# Minibinder variants against the L-lactate utilization operon repressor

A tryptophan flanked by arginines marks one end of this binding site on the L-lactate utilization operon repressor of Enterobacteriaceae. From there, a largely hydrophobic helical surface runs to a loop near the target's N-terminus. The binder, a 63-residue miniprotein, meets it with its second and third helices.

Target sequence: MLANDYDPRLIAAMSEVRNLVEPAIARWAAERATSNDLARIESALNDMVANNQHRDAFNEADIRYHEAVLESVHNPVLQQLSIAISSLQRAVFERTWMGDEANMPRTLQEHKALYDAIRHQDSAAAEQAALTMIASSTKRLKDIT

Starting binder: SLEETLDRLFRIHRELQPPDSRPGRVAQRIRDLFELSDSPEEKQVAIALLLLLVAVAQEEAAM

Backbone model:
Amino acid sequence: MLANDYDPRLIAAMSEVRNLVEPAIARWAAERATSNDLARIESALNDMVANNQHRDAFNEADIRYHEAVLESVHNPVLQQLSIAISSLQRAVFERTWMGDEANMPRTLQEHKALYDAIRHQDSAAAEQAALTMIASSTKRLKDIT
Amino acid sequence: SLEETLDRLFRIHRELQPPDSRPGRVAQRIRDLFELSDSPEEKQVAIALLLLLVAVAQEEAAM
Repeated sequence: MLANDYDPRLIAAMSEVRNLVEPAIARWAAERATSNDLARIESALNDMVANNQHRDAFNEADIRYHEAVLESVHNPVLQQLSIAISSLQRAVFERTWMGDEANMPRTLQEHKALYDAIRHQDSAAAEQAALTMIASSTKRLKDIT
Repeated sequence: SLEETLDRLFRIHRELQPPDSRPGRVAQRIRDLFELSDSPEEKQVAIALLLLLVAVAQEEAAM
């Protein structure tokens, strides 16, 4: 029996906050990422690729990917929130994983596109890549209802 | 207290974002969910969500 389910309305609020926050984080990461930041993002992306068929390892690499993007903004308040942001990512992931096998090539390409935009310092492309990634996960959440 | 923390963050957010903006409407929903919940864990999640909205709004205002 599941004893730890959050209110569905709170899960929806998490998704809405993610929609508001992550495009801005991506835009700022593209403006501010250092070489060390890019290495951390790339390492997490490579781990996602390597573990694309292992649910838990993929999820942990995905969390590290988004943490590394957040850290690339170099905002001390946002860095203190990294645990909360990881919790948001984990909650969304648990809702969307069931549909992800047919979507894995797209998911990996979406993360690569965001990484490429950040690496090229293209803030508009980074923002758009984040919006695309969010749209994919939002569609999967709606399909579950 | 969790209630005092949420109230403070909500007031800060209202100073930065109009209530009828998309972020303002999401902030209101978070407050409503906080008030309805009996779960301390859910209340802490609501506070974290609102703090994220505040942090982003503050960074936008600084640019």

All structures and binding changes here come from a computational model's assessment of each interface, and none is measured. Each round edits the reference, which is the best design so far.

## Round 1: serine in place of Leu36

Binder Leu36, on helix 2, only grazes target Arg9. Serine is predicted to be tolerated, and the reference stays. It also grazes Arg9, suggesting that the leucine contributes little.

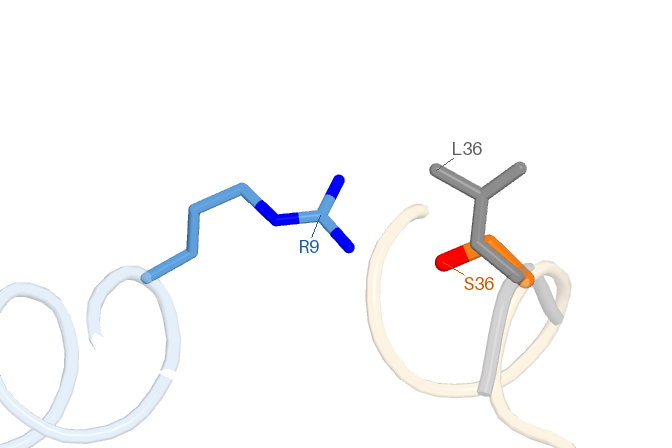
Serine (orange) in place of Leu36 (gray), with target Arg9 (blue). Dashes in these pictures mark polar contacts in a single prediction; the text counts only contacts that most of the models share.

## Round 2: valine in place of Leu53

Binder Leu53, on helix 3, rests against target Val17 and Leu20. With valine the modelled interaction gets weaker, so leucine stays. Valine keeps both partners, but elsewhere some packing against target Tyr6 and Leu10 is lost. The shorter, branched side chain may shift how the helix sits.

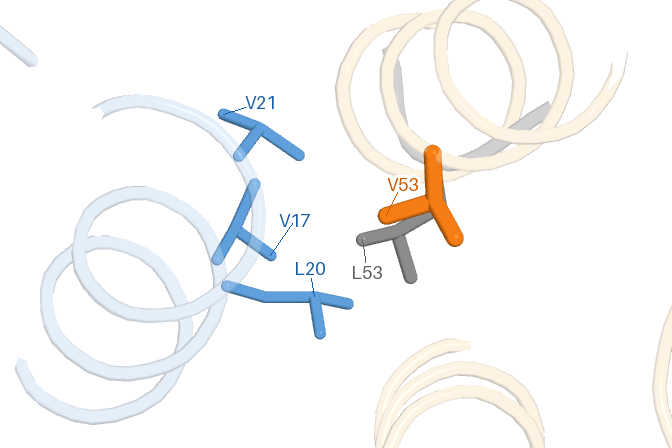
Valine in place of Leu53, with target Val17, Leu20 and Val21.

## Round 3: glycine in place of Arg29, aspartate in place of Glu60

Binder Arg29, on helix 2, forms a salt bridge with target Glu16. Binder Glu60, on helix 3, pairs with target Arg27 and lies against Trp28. Together the edits are predicted to be severely damaging and are dropped. Both salt bridges vanish, although Asp60 still touches Trp28. Lost charge pairing is a likely cause, and glycine may also loosen the helix, but neither edit is isolated.

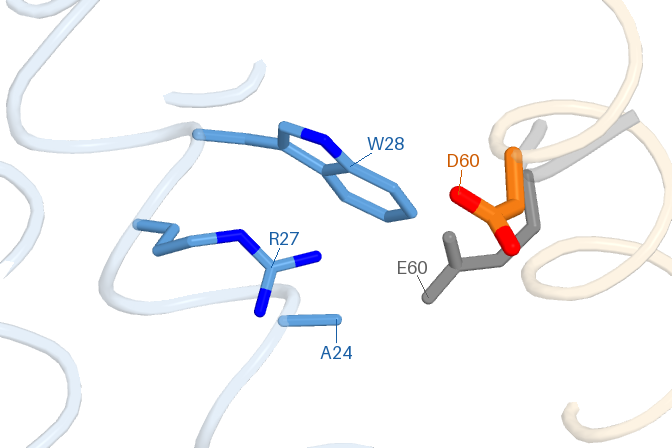
Aspartate in place of Glu60, with target Ala24, Arg27 and Trp28.

## Round 4: tyrosine in place of Leu53, glutamine in place of Glu59

Binder Leu53 covers target Val17 and Leu20. Further along helix 3, Glu59 touches target Trp28, pairs with Arg32 and hydrogen-bonds to Asn75. The predicted effect is strongly negative, and the reference stands. The variant cannot be placed reliably, so its contacts are unknown. Tyrosine's bulk, the lost charge or both could be responsible.

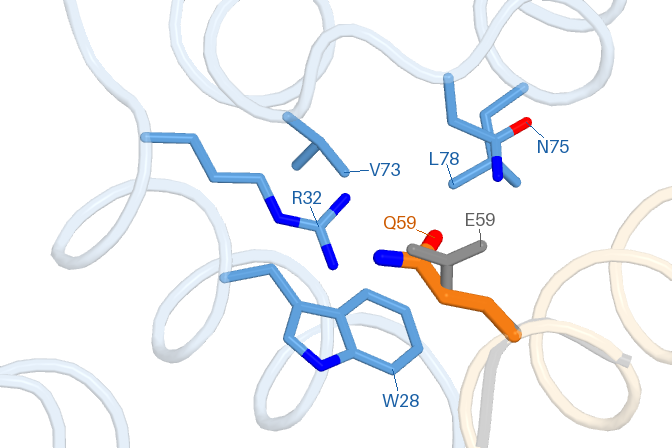
Glutamine in place of Glu59, overlaid on the reference pose, with target Trp28, Arg32 and Asn75.

## Round 5: glutamine in place of Arg22

Binder Arg22, on helix 2, leans on target Leu20. The modelled interaction is essentially unchanged, and arginine is retained. Glutamine also reaches Leu20, so this contact seems not to need a charge.

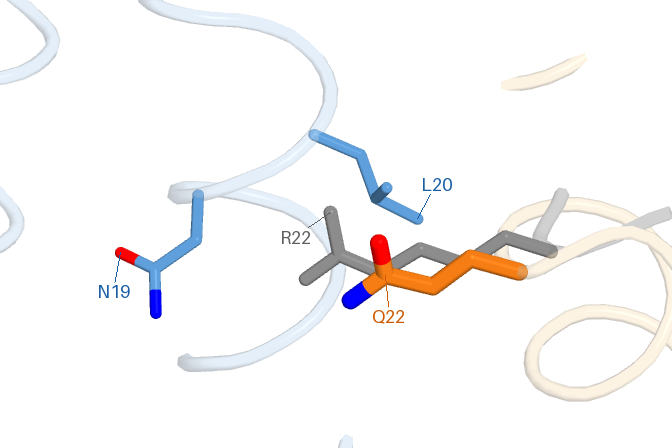
Glutamine in place of Arg22, with target Asn19 and Leu20.

## Round 6: aspartate in place of Ala48

Binder Ala48, on helix 3, just brushes target Ala84. Aspartate is predicted to be advantageous and enters the reference. It sits against target Leu81 and Ala84. Its extra reach may help, though these contacts do not explain why a charged group suits nonpolar neighbours.

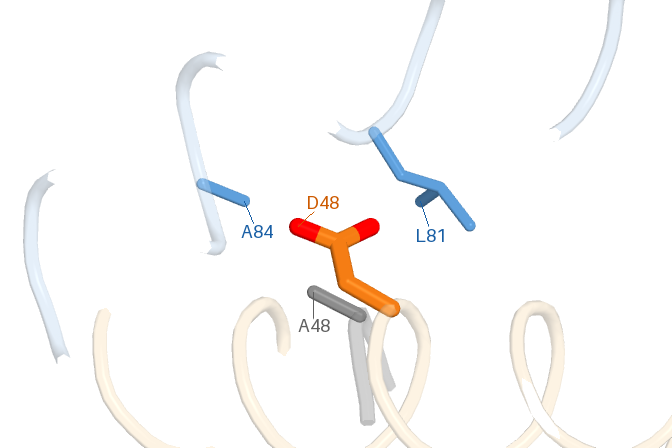
Aspartate in place of Ala48, with target Leu81 and Ala84.

## Round 7: phenylalanine in place of Leu49

Binder Leu49, on helix 3, contacts target Ala13, Met14, Val17 and Leu88. The modelled interaction gets stronger, and phenylalanine is carried forward. The ring trades Ala13 for Ala84 and keeps the others, probably filling the space between two target helices more completely.

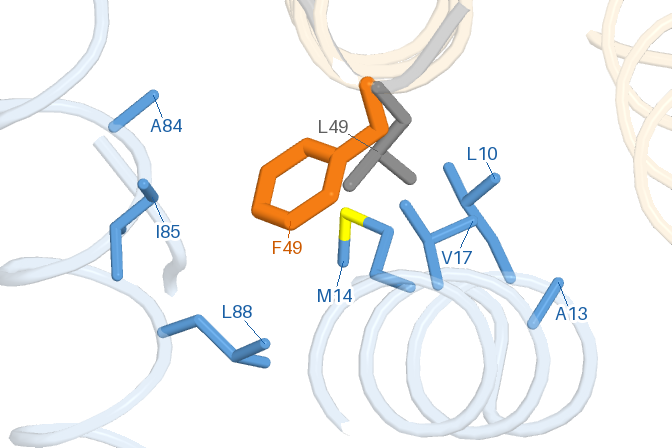
Phenylalanine in place of Leu49, with target Ala13, Met14, Val17, Ala84 and Leu88.

## Round 8: tryptophan in place of Met63

Met63, the binder's last residue, lies on target Trp28. The predicted effect is neutral, so the reference is unchanged. Tryptophan finds no stable partner, which suggests that this terminal contact is dispensable.

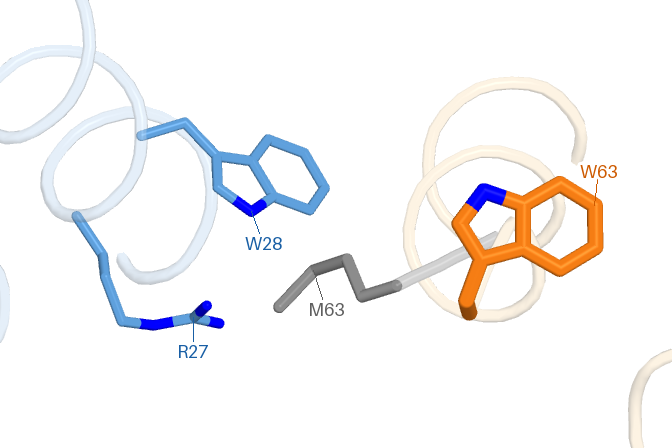
Tryptophan in place of Met63, with target Arg27 and Trp28.

## Round 9: tryptophan in place of Leu52

Binder Leu52, on helix 3, nestles among target Val17, Val21, Leu81 and Ile85. The modelled interaction gets much weaker, and leucine stays. Tryptophan loses Val17 and reaches target Ile25, while binder Phe49 slips off target Ala84. Despite some new contacts elsewhere, the ring is probably too large for this pocket.

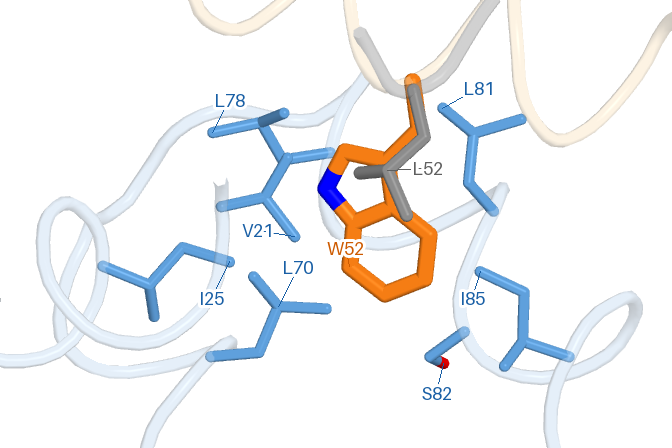
Tryptophan in place of Leu52, with target Val21, Ile25, Leu81 and Ile85.

## Round 10: alanine in place of Val45, arginine in place of Met63

Binder Val45, on helix 3, touches target Leu2, Tyr6 and Met14, while the terminal Met63 meets target Trp28. The predicted effect is positive, and both edits join the reference. Ala45 only skims Tyr6 and Met14, and Arg63 sits near the like-charged target Arg27. These contacts do not explain the gain, and neither edit can be credited alone.

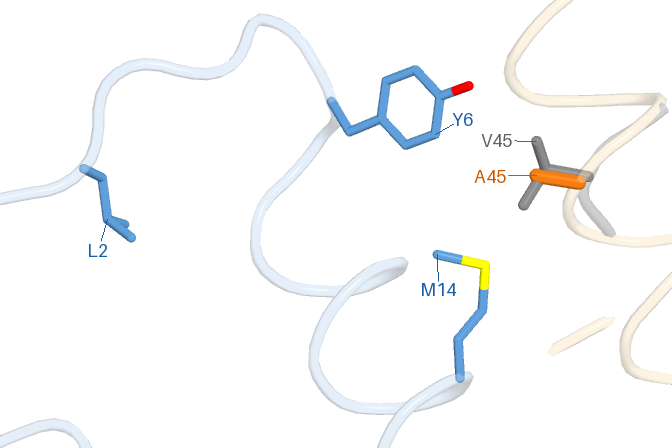
Alanine in place of Val45, with target Leu2, Tyr6 and Met14.

## Round 11: leucine in place of Phe49

Binder Phe49 now contacts target Met14, Val17, Ala84, Ile85 and Leu88. Returning to leucine is predicted to be damaging, so the ring stays. Leucine regains target Ala13 but misses Ala84 and Ile85, supporting the idea that phenylalanine spans the two helices better.

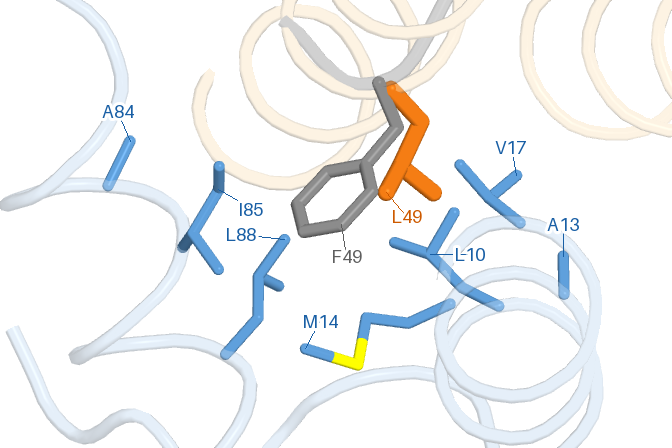
Leucine in place of Phe49, with target Ala13, Met14, Val17, Ala84, Ile85 and Leu88.

## Round 12: lysine in place of Arg29, aspartate in place of Glu42

In this reference, binder Arg29 hardly reaches target Glu16. Binder Glu42, early in helix 3, lies against target Tyr6 and Leu10 and hydrogen-bonds to the Asp7 backbone. The predicted effect is strongly negative, and neither edit is kept.

Lys29 forms a salt bridge with target Glu16, while binder Arg22 loses its own. Asp42 keeps glutamate's contacts but brings its charge close to target Asp7, and binder Asp48 and Phe49 leave target Ala84. Repulsion and a shifted helix are plausible causes, though either edit could contribute.

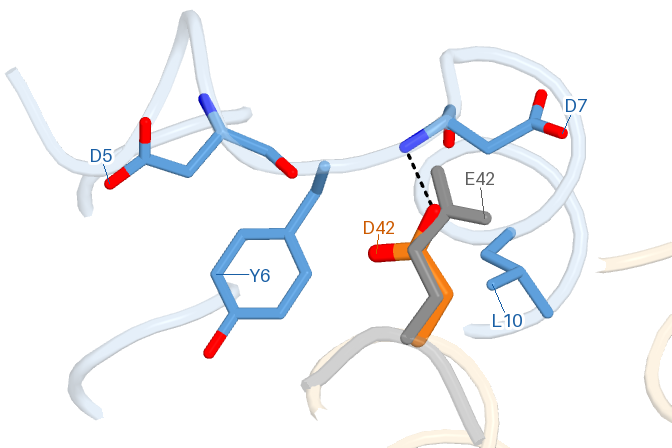
Aspartate in place of Glu42, with target Asp5, Tyr6, Asp7 and Leu10.

## Round 13: glutamine in place of Phe49

Binder Phe49 links target Met14 and Val17 on one helix with Ala84, Ile85 and Leu88 on another. With glutamine the modelled interaction gets weaker, and the edit is dropped. Only Met14 and Val17 remain in contact, so a smaller, polar side chain appears unable to bridge this hydrophobic gap.

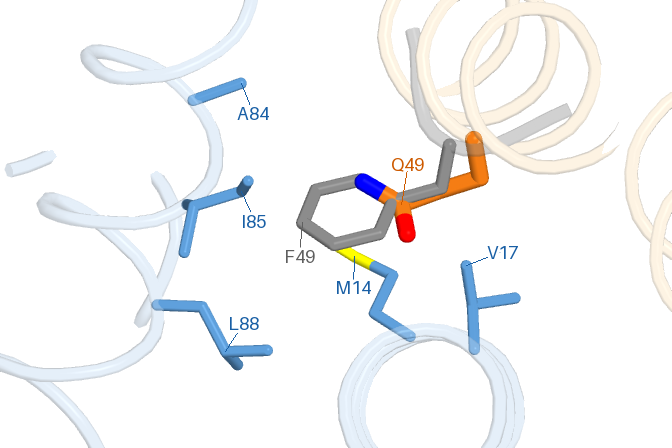
Glutamine in place of Phe49, with target Met14, Val17, Ala84, Ile85 and Leu88.

## Round 14: tryptophan in place of Glu42

Binder Glu42 holds the backbone of target Asp7 while touching Tyr6 and Leu10. Tryptophan is predicted to be highly damaging, and glutamate stays. The ring settles against target Asn4 and Asp7, giving up the hydrogen bond and the original packing. This probably removes an anchor for helix 3.

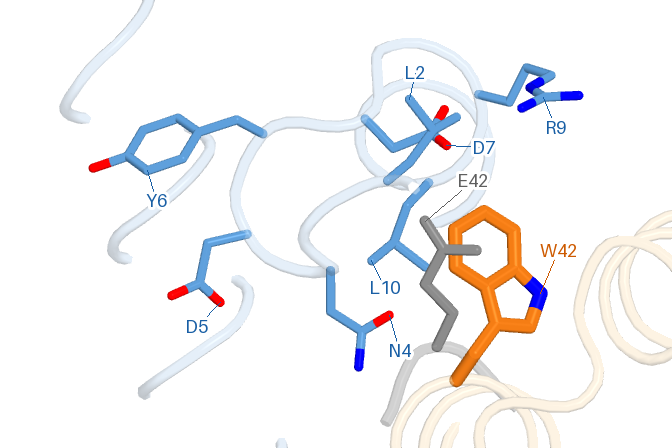
Tryptophan in place of Glu42, with target Asn4, Tyr6, Asp7 and Leu10.

## Round 15: leucine in place of Glu42, lysine in place of Leu51

Binder Glu42 engages target Tyr6, Asp7 and Leu10, while Leu51, on the same helix, covers target Val77 and Leu81. The modelled interaction gets far weaker, leaving the reference as it is. No reliable binding arrangement emerges. Leucine's side chain cannot hydrogen-bond and lysine brings charge to a nonpolar patch, so either may be at fault.

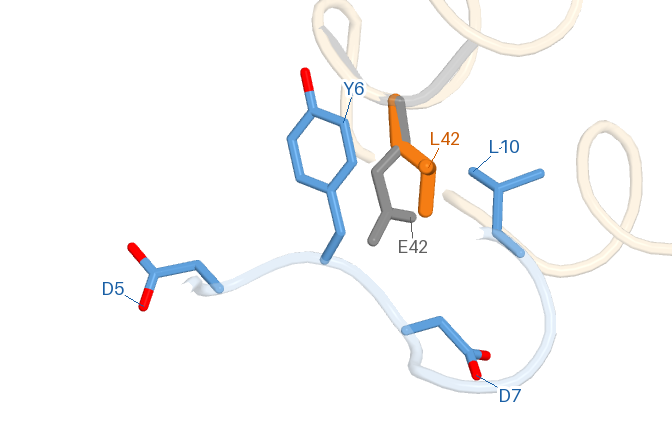
Leucine in place of Glu42, overlaid on the reference pose, with target Tyr6, Asp7 and Leu10.

## Round 16: phenylalanine in place of Glu42

Binder Glu42 again starts beside target Tyr6 and Leu10, bonded to the Asp7 backbone. The predicted effect of phenylalanine is strongly negative, and it is not kept. The ring touches Asp7 and Leu10 but loses Tyr6 and the hydrogen bond. Nonpolar contact apparently cannot replace glutamate's polar grip.

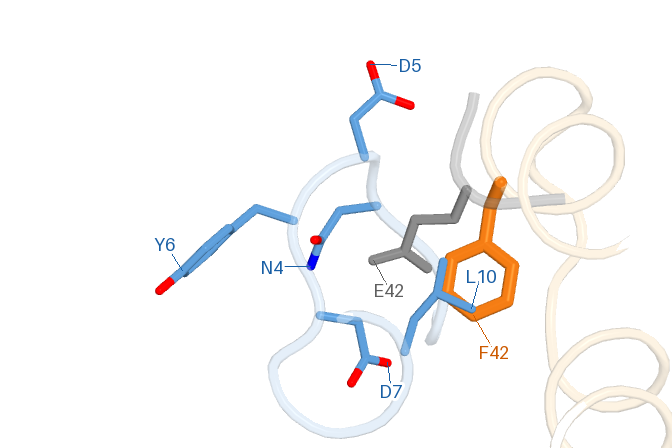
Phenylalanine in place of Glu42, with target Tyr6, Asp7 and Leu10.

## The final design

The best design is the reference from round 10, carrying Ala45, Asp48, Phe49 and Arg63. Its modelled interaction is much stronger than the starting binder's, and its interface is predicted with confidence.

Final binder: SLEETLDRLFRIHRELQPPDSRPGRVAQRIRDLFELSDSPEEKQAAIDFLLLLVAVAQEEAAR

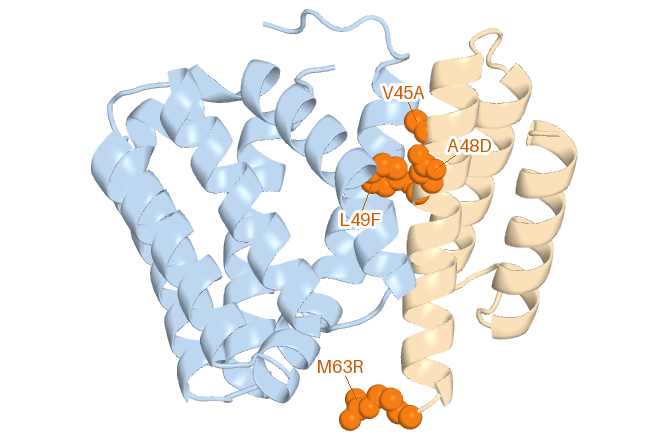
The final complex, with the target pale blue, the binder pale orange and side chains that differ from the start as orange spheres.

## What this target wants from a binder

The predictions favor a hydrophobic face on helix 3 with side chains of fitting size. Phenylalanine at 49 spans two target helices, leucine at 52 fills the neighbouring pocket, and leucine at 53 covers target Val17. Aspartate is preferred to alanine at 48, and Ala45 with Arg63 is favored as a pair, in both cases for unclear reasons.

Polar contacts flank that face. Glutamate at 42, bonded to the backbone of target Asp7, has the clearest support. Binder Glu59 and Glu60 pair with target Arg32 and Arg27 around Trp28, though their value is inferred only from combined edits. Binder positions 22, 36 and 63 appear more permissive.

The predictions argue against aromatic rings at 42, tryptophan at 52, valine at 53, and smaller or polar side chains at 49.